Biochemist: The target is a cupin type-2 domain-containing protein: MIEKINISEVKPKESSCGLLKELYNSENLSISHIVVLKEGEKHMHKKMEEVYYVENGEGGVVIGNKTLYIKKGDIIPIPKNTWHYLKKTGKESLEVLVITHPRYDPDDLIFENSKRKNY

The starting nanobody, numbered sequentially, is: EVQLVESGGGLVQAGGSLRLSCAASGRTSIIQVMGWFRQAPGKERTFVARIRLNVDKTYYADSVKGRFTISRDNAKNTVYLQMNSLKPEDTAIYYCAASKSNRVDEKYNYWGQGTQVTVSS

The two are predicted to dock like this:
């Protein structure tokens, strides 16, 4: 059976990166949609690699000591073991599709102030 | 670690109704799908119903469509199976299951111990 959903059906929840909708999850990959309200929390992943696709808006991605300007249509790979976060700079919502391999694991989120877990 | 505990099974006459509950505890934030399976004596376990949690989309086996309803309570991490117009062939052990995946063909990761439903004629 093929199951189709529309993103408008998905209930958002708060997350370290903004408002999160979990769209797809299998053992091999996850797909999520994030609306960045102002800026996300700085974090890294040891196991997951991550790719951002900018669906709408503009802003920046801070990767290590560098800030990259991002706009609609940009694809940004985030390597493992790399501190990063997103920030919004334009008037429109910054909307980013996030693809991870393997599946998203909240225990693989490491924050600079190390005591927080997103369960 | 996710733990699932079913309740609500029992003996009911044909045509009657019964409501099963499944409470999830532990690392429930990783659960994408919850569902119900059943196993009649001497038979393989078969799919009954499932719900995709963050969209509340429901899916049913043809044999129960129109008679059974799966639903959930977000606040309590609890899933229900309302069983109406019960038939003797619905007699089985009913298992709650949960998956970290929302892909239909992936195996469920977590299982309850089951609750007996017996439908007498």
């Amino acid at each position: 059976m093929i199951e189709k959903i529309n993103i408008s059906e998905v209930k958002p929840k708060e997350s370290s990166c903004g408002l999160l909708k979990e769209l797809y999850n299998s053992e091999n990959l996850s797909i999520s949609h994030i609306v960045v309200l102002k800026e996300g929390e700085k974090h890294m992943h040891k196991k997951m690699e991550e790719v951002y696709y900018v669906e709408n808006g503009e802003g920046g991605v801070v990767i290590g000591n560098k800030t990259l300007y991002i706009k609609k249509g940009d694809i940004i790979p985030i390597p493992k073991n790399t501190w990063h976060y997103l920030k919004k700079t334009g008037k429109e919502s910054l909307e980013v599709l996030v693809i991870t391999h393997p599946r998203y694991d909240p225990d693989d989120l490491i924050f600079e102030n190390s005591k927080r877990k997103n369960y | 670690e996710v733990q699932l505990v079913e309740s609500g099974g029992g003996l009911v006459q044909a045509g009657g109704s019964l409501r099963l509950s499944c409470a999830a505890s532990g690392r429930t934030s990783i659960i994408q799908v919850m569902g119900w399976f059943r196993q009649a004596p001497g038979k393989e376990r078969t799919f009954v119903a499932r719900i995709r949690l963050n969209v509340d989309k429901t899916y049913y086996a043809d044999s129960v469509k129109g008679r059974f309803t799966i639903s959930r309570d977000n606040a309590k991490n609890t899933v229900y199976l309302q069983m109406n117009s019960l038939k003797p062939e619905d007699t089985a052990i009913y298992y709650c299951a949960a998956s970290k995946s929302n892909r239909v063909d992936e195996k469920y990761n977590y299982w309850g111990q089951g609750t007996q439903v017996t439908v007498s004629s």

Structural biologist: Every structure and binding outcome here is computed, and none is measured.

Biochemist: What does arginine 52 to leucine in the binder's CDR2 do?

Structural biologist: The ranking hardly moves, so arginine stays. Leucine only grazes target Ile5, where arginine rests, and cannot hydrogen-bond to the target's Leu23 backbone. Binder Asn102 picks up a bond to that backbone, perhaps compensating.

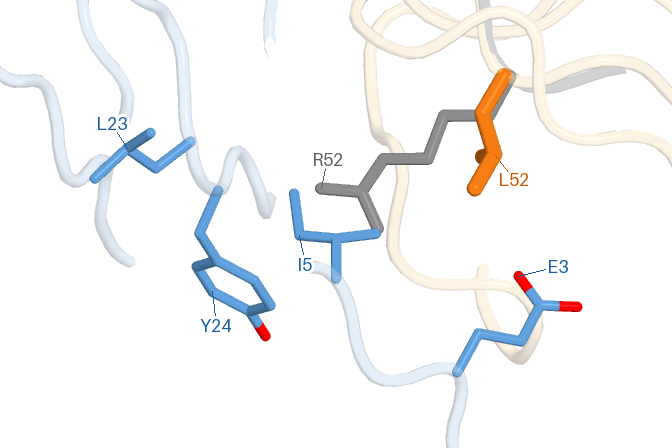
Arginine 52 to leucine near target Ile5 and Leu23, with the old side chain gray, the new one orange and target residues blue. These views use one predicted model apiece and draw its polar contacts as dashes; the discussion ignores those that don't recur across predictions.

Biochemist: And asparagine 102 to threonine, in CDR3?

Structural biologist: Predicted affinity increases, making this the working design. Both residues touch target Tyr24 and form two hydrogen bonds with the target's Asn25 backbone. Contact with Asn25 otherwise lessens, and binder Val104 leaves target Glu3, so the contacts don't explain the gain.

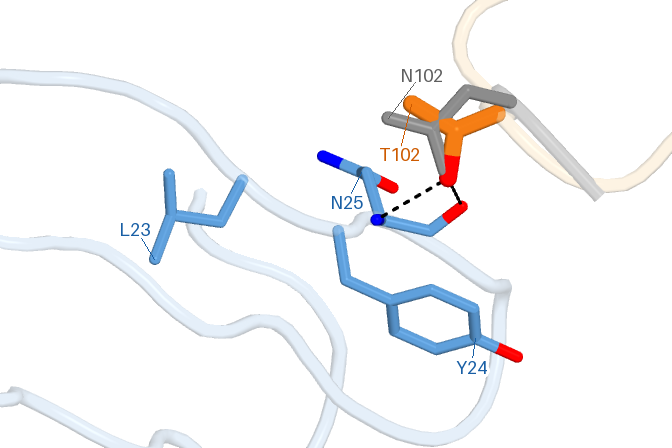
Asparagine 102 to threonine beside target Tyr24 and Asn25.

Biochemist: Next door, arginine 103 to tyrosine?

Structural biologist: That candidate ranks worse. The binder's arginine hydrogen-bonds to target Tyr24 and lies against it and Ser26. The stiffer tyrosine merely brushes them, apparently unable to settle there.

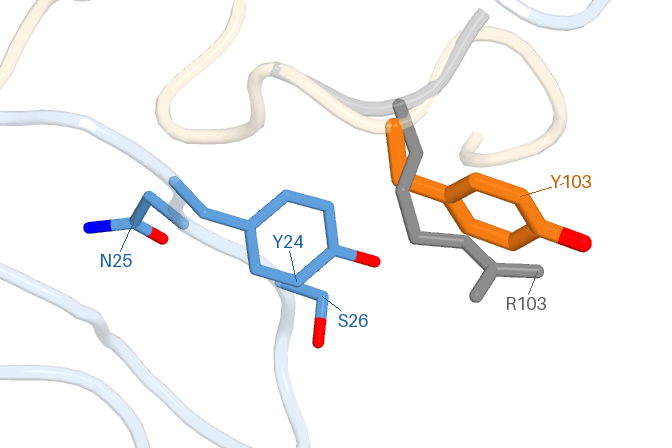
Arginine 103 to tyrosine near target Tyr24 and Ser26.

Biochemist: What about threonine 102 to isoleucine?

Structural biologist: We expect a much weaker binder. Isoleucine keeps the contact with target Tyr24 and the main-chain pairing with Asn25, but has no hydroxyl for the second bond to that backbone, which likely matters.

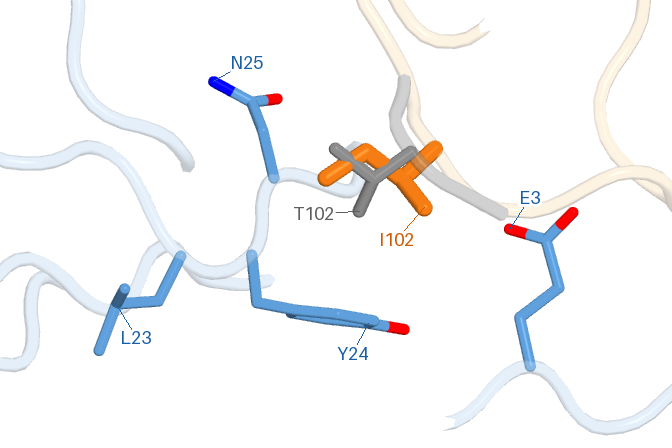
Threonine 102 to isoleucine beside target Tyr24 and Asn25.

Biochemist: In CDR1, glutamine 32 to phenylalanine?

Structural biologist: It ranks about level, so glutamine remains. The ring adds contact with target Glu22 to that with Asn25, and binder Lys57 gains a salt bridge to target Glu9, while binder Tyr59 leaves target Met1. These shifts bring no clear net benefit.

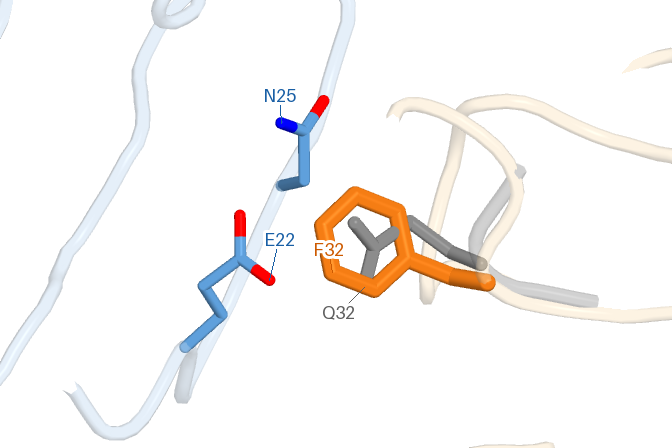
Glutamine 32 to phenylalanine near target Glu22 and Asn25.

Biochemist: How does valine 55 to alanine in CDR2 fare?

Structural biologist: It ranks better and joins Thr102 in the working design. Alanine gives up most of valine's contact with target Glu9 and Val10, but its neighbors gain. Binder Arg52 bonds to the target's Glu22 backbone, Asn54 meets target Val10, and Lys57 pairs with target Glu9. Less bulk may let the loop seat more closely.

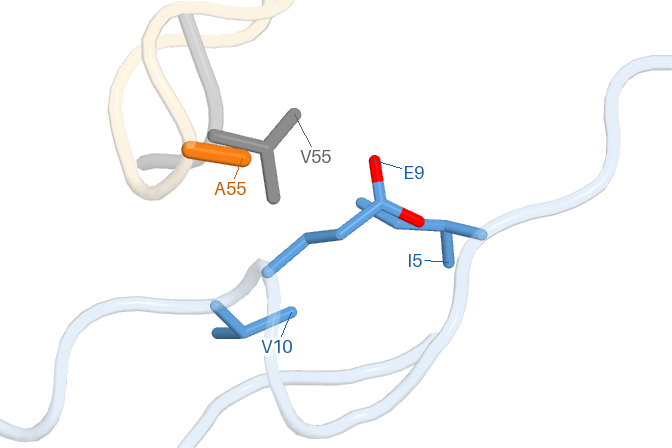
Valine 55 to alanine near target Ile5, Glu9 and Val10.

Biochemist: And asparagine 54 to phenylalanine, beside it?

Structural biologist: Predicted affinity decreases. The main-chain bond to target Lys11 survives, but the contact with target Val10 and the bond to the Glu22 backbone go. A ring cannot donate a hydrogen bond as the amide does.

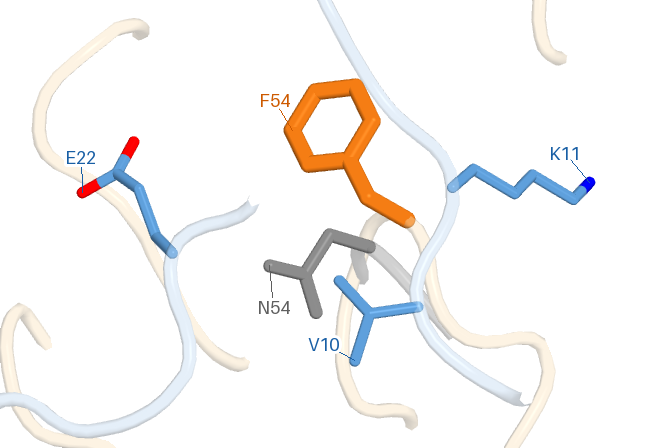
Asparagine 54 to phenylalanine near target Val10, Lys11 and Glu22.

Biochemist: What does arginine 52 to leucine do in the current working design?

Structural biologist: Here it ranks far worse. Arginine now bonds to the target backbone at both Glu22 and Leu23, whereas leucine only skims Ile5. There is more to lose, and position 102 supplies no replacement bond, which may be why the same edit has become costly.

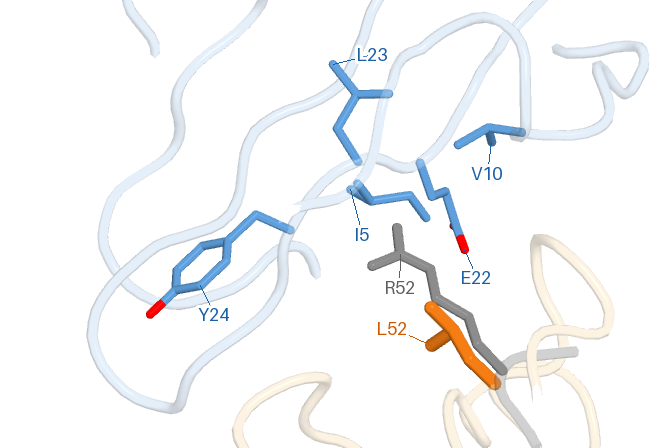
Arginine 52 to leucine near target Ile5, Glu22 and Leu23.

Biochemist: Glutamine 32 to lysine?

Structural biologist: A weaker binder is expected. Lysine keeps touching target Asn25 and adds a salt bridge to Glu22, but binder Asn54, Lys100 and Thr102 each lose a contact. Those losses may outweigh the new pair.

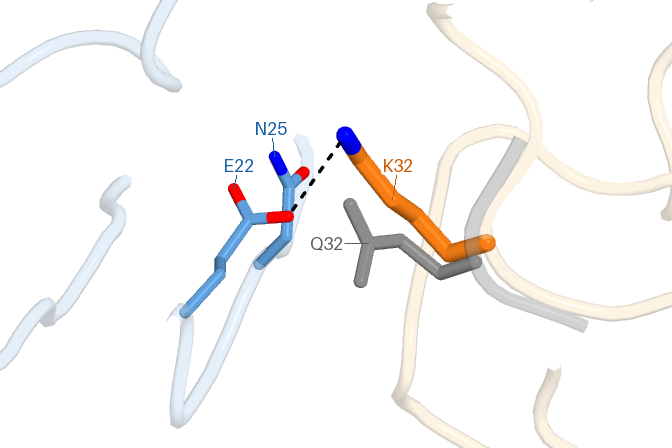
Glutamine 32 to lysine near target Glu22 and Asn25.

Biochemist: In CDR3, lysine 100 to aspartate?

Structural biologist: Predicted affinity decreases sharply. Lysine lies against the target's Arg103 despite their shared positive charge, and aspartate trades that contact for a salt bridge. This looks favorable, so the contacts leave the drop unexplained.

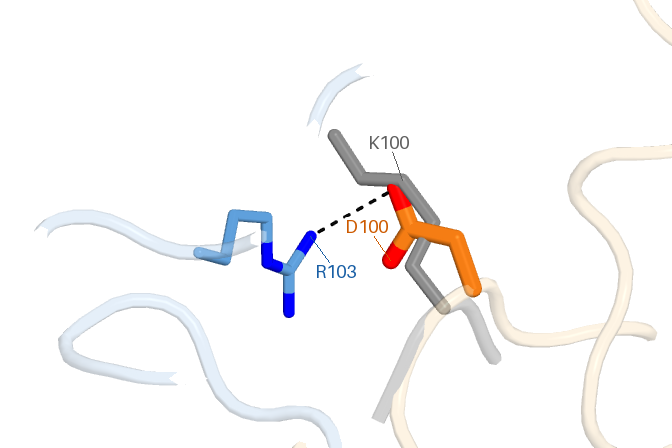
Lysine 100 to aspartate beside target Arg103.

Biochemist: And lysine 100 to tryptophan?

Structural biologist: This ranks worse. The ring covers target Ser26, Glu27 and Arg103, but binder Thr102 loses target Tyr24, and binder Glu106 loses its salt bridge to target Arg103. The bulk may displace the rest of CDR3.

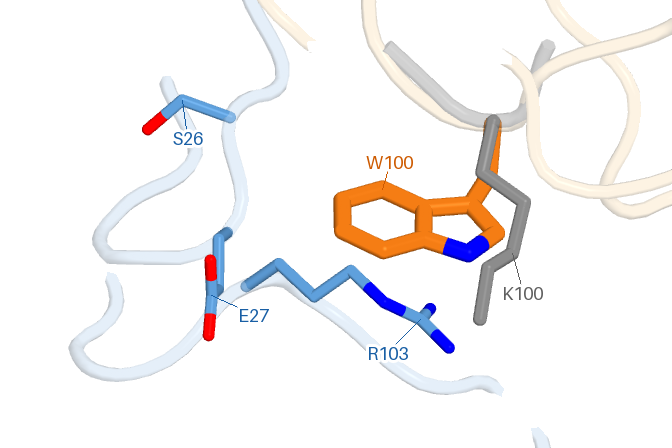
Lysine 100 to tryptophan near target Ser26, Glu27 and Arg103.

Biochemist: What happens with arginine 50 to leucine in CDR2?

Structural biologist: Predicted affinity goes down. Arginine forms a salt bridge with target Glu3, while the shorter, uncharged leucine makes no lasting contact. That pair appears to contribute.

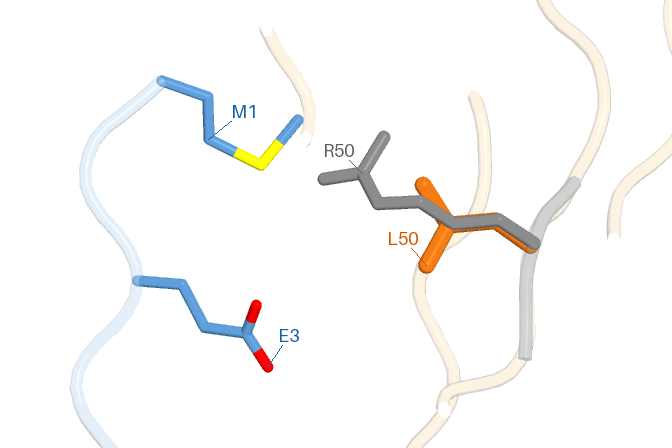
Arginine 50 to leucine near target Met1 and Glu3.

Biochemist: Arginine 27 to lysine, in CDR1?

Structural biologist: Predicted affinity is essentially unchanged, and arginine is kept. It pairs with target Asp105 and Asp107, and lysine with Asp107 alone, so one salt bridge seems sufficient.

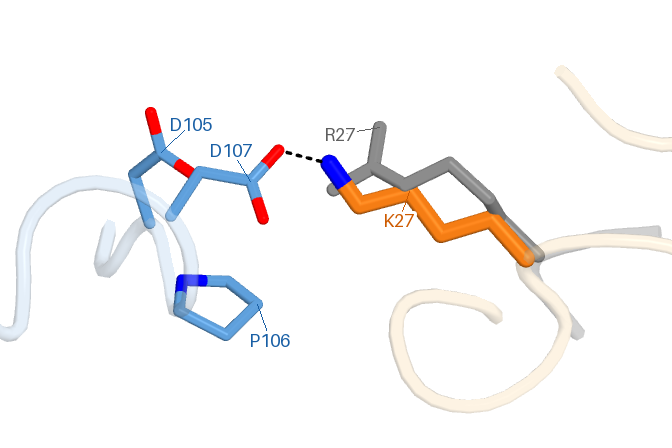
Arginine 27 to lysine near target Asp105 and Asp107.

Biochemist: How about lysine 57 to aspartate in CDR2?

Structural biologist: The candidate ranks much worse. It loses the salt bridge to target Glu9 and the bond to the target's Lys4 backbone, and binder Asn54 lets go of target Val10 and Glu22. A negative charge near Glu9 plausibly pushes the loop away.

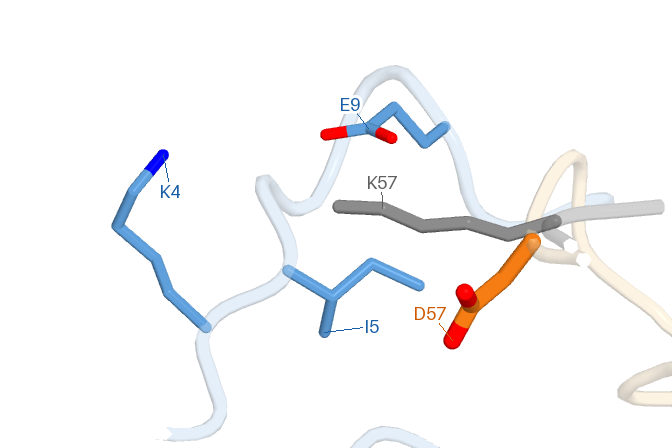
Lysine 57 to aspartate near target Lys4, Ile5 and Glu9.

Biochemist: And arginine 52 to phenylalanine?

Structural biologist: It is expected to be a far weaker binder. The ring meets target Glu3 instead of Ile5, and the bonds to the Glu22 and Leu23 backbone vanish. As with leucine in this background, hydrophobic bulk seems a poor substitute for hydrogen-bond donors.

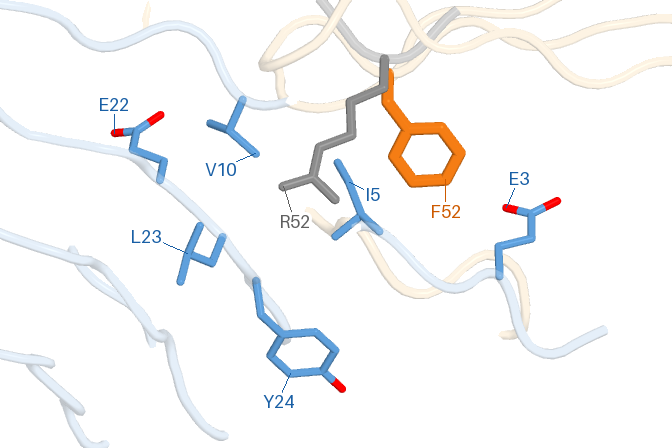
Arginine 52 to phenylalanine near target Glu3, Ile5, Glu22 and Leu23.

Biochemist: Threonine 102 to serine?

Structural biologist: Serine ranks worse. It keeps both bonds to the target's Asn25 backbone but, lacking the methyl, loses Tyr24. Together with isoleucine, this suggests both bonding and packing matter, though asparagine offers both and still trails threonine.

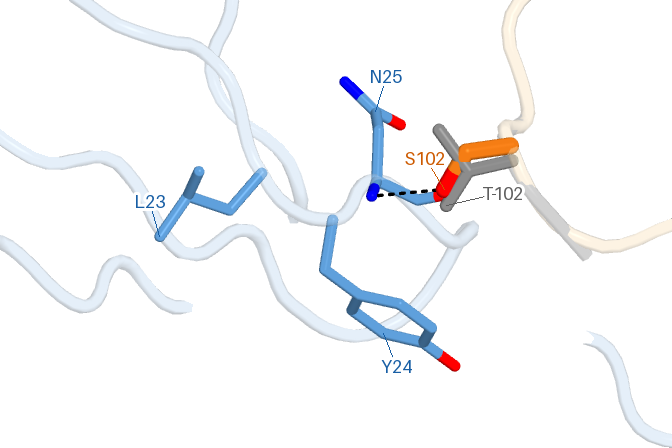
Threonine 102 to serine beside target Tyr24 and Asn25.

Biochemist: What of serine 101 to asparagine, also in CDR3?

Structural biologist: Predicted affinity falls. Asparagine swaps serine's bond to the target's Asn25 backbone for bonds to target Glu27 and Arg103. Meanwhile binder Thr102 and Val104 lose contacts and binder Glu106 loses its salt bridge, so the larger residue probably unsettles the loop.

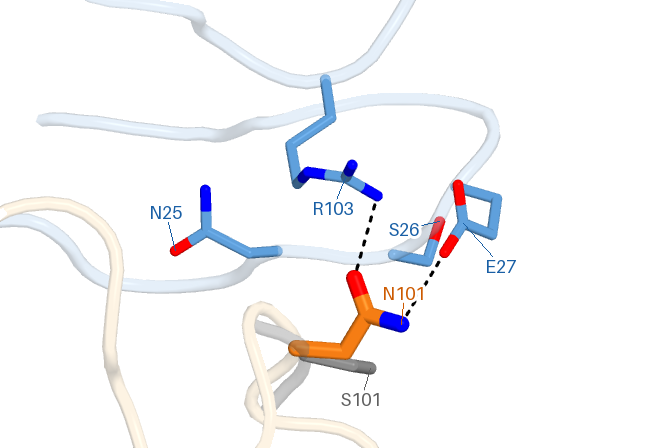
Serine 101 to asparagine near target Asn25, Glu27 and Arg103.

Biochemist: In CDR2, aspartate 56 to tyrosine?

Structural biologist: We expect a weaker binder. Tyrosine lies against target Glu9 and Lys11 and adds a main-chain bond to Glu9, but gives up the salt bridge to Lys11, while binder Asn54 leaves target Val10. The charge pair seems more useful than the added surface.

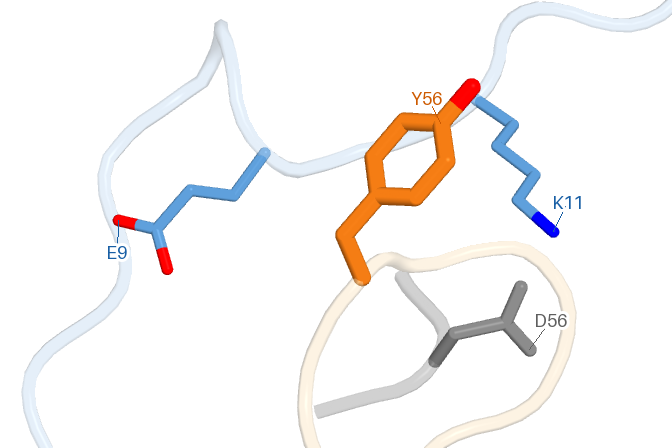
Aspartate 56 to tyrosine near target Glu9 and Lys11.

Biochemist: And lysine 57 to arginine?

Structural biologist: The two rank about equally, so lysine stays. Arginine preserves the salt bridge to target Glu9 and the bond to the Lys4 backbone, and its extra contact with target Ile5 brings no evident gain.

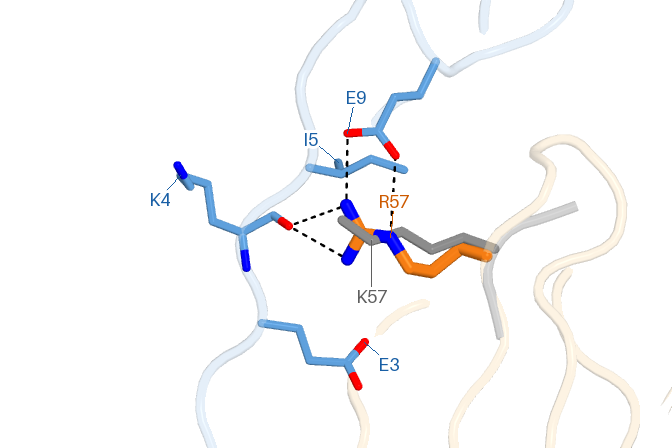
Lysine 57 to arginine near target Lys4, Ile5 and Glu9.

Biochemist: Which design comes out best overall?

Structural biologist: The one carrying asparagine 102 to threonine and valine 55 to alanine. It ranks far better than the start, with moderate confidence in its predicted interface. Its sequence is: EVQLVESGGGLVQAGGSLRLSCAASGRTSIIQVMGWFRQAPGKERTFVARIRLNADKTYYADSVKGRFTISRDNAKNTVYLQMNSLKPEDTAIYYCAASKSTRVDEKYNYWGQGTQVTVSS

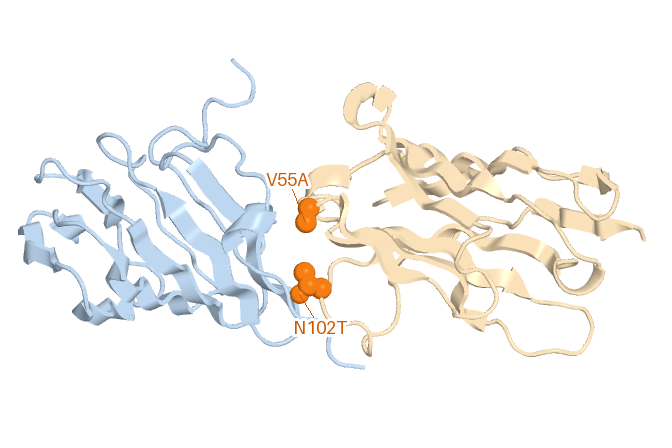
The final complex, target pale blue and binder pale orange, with the side chains that differ from the start as orange spheres.

Biochemist: So what does this target want from a binder?

Structural biologist: The predictions favor hydrogen bonds to the target's backbone from Glu22 to Asn25, supplied by binder Arg52, Asn54, Ser101 and Thr102. Threonine also rests against target Tyr24, as does the binder's Arg103, and small alanine is preferred to valine at binder position 55.

They also favor matched charges: binder Arg50 for target Glu3, lysine or arginine at 57 for target Glu9, Asp56 for target Lys11, and arginine or lysine at 27 for target Asp107.

They disfavor replacing those polar residues with hydrophobic ones, putting aspartate at binder 57 or 100, and enlarging 100 or 101. A new salt bridge or broader contact is no guarantee of higher predicted affinity, especially when neighboring residues lose their hold.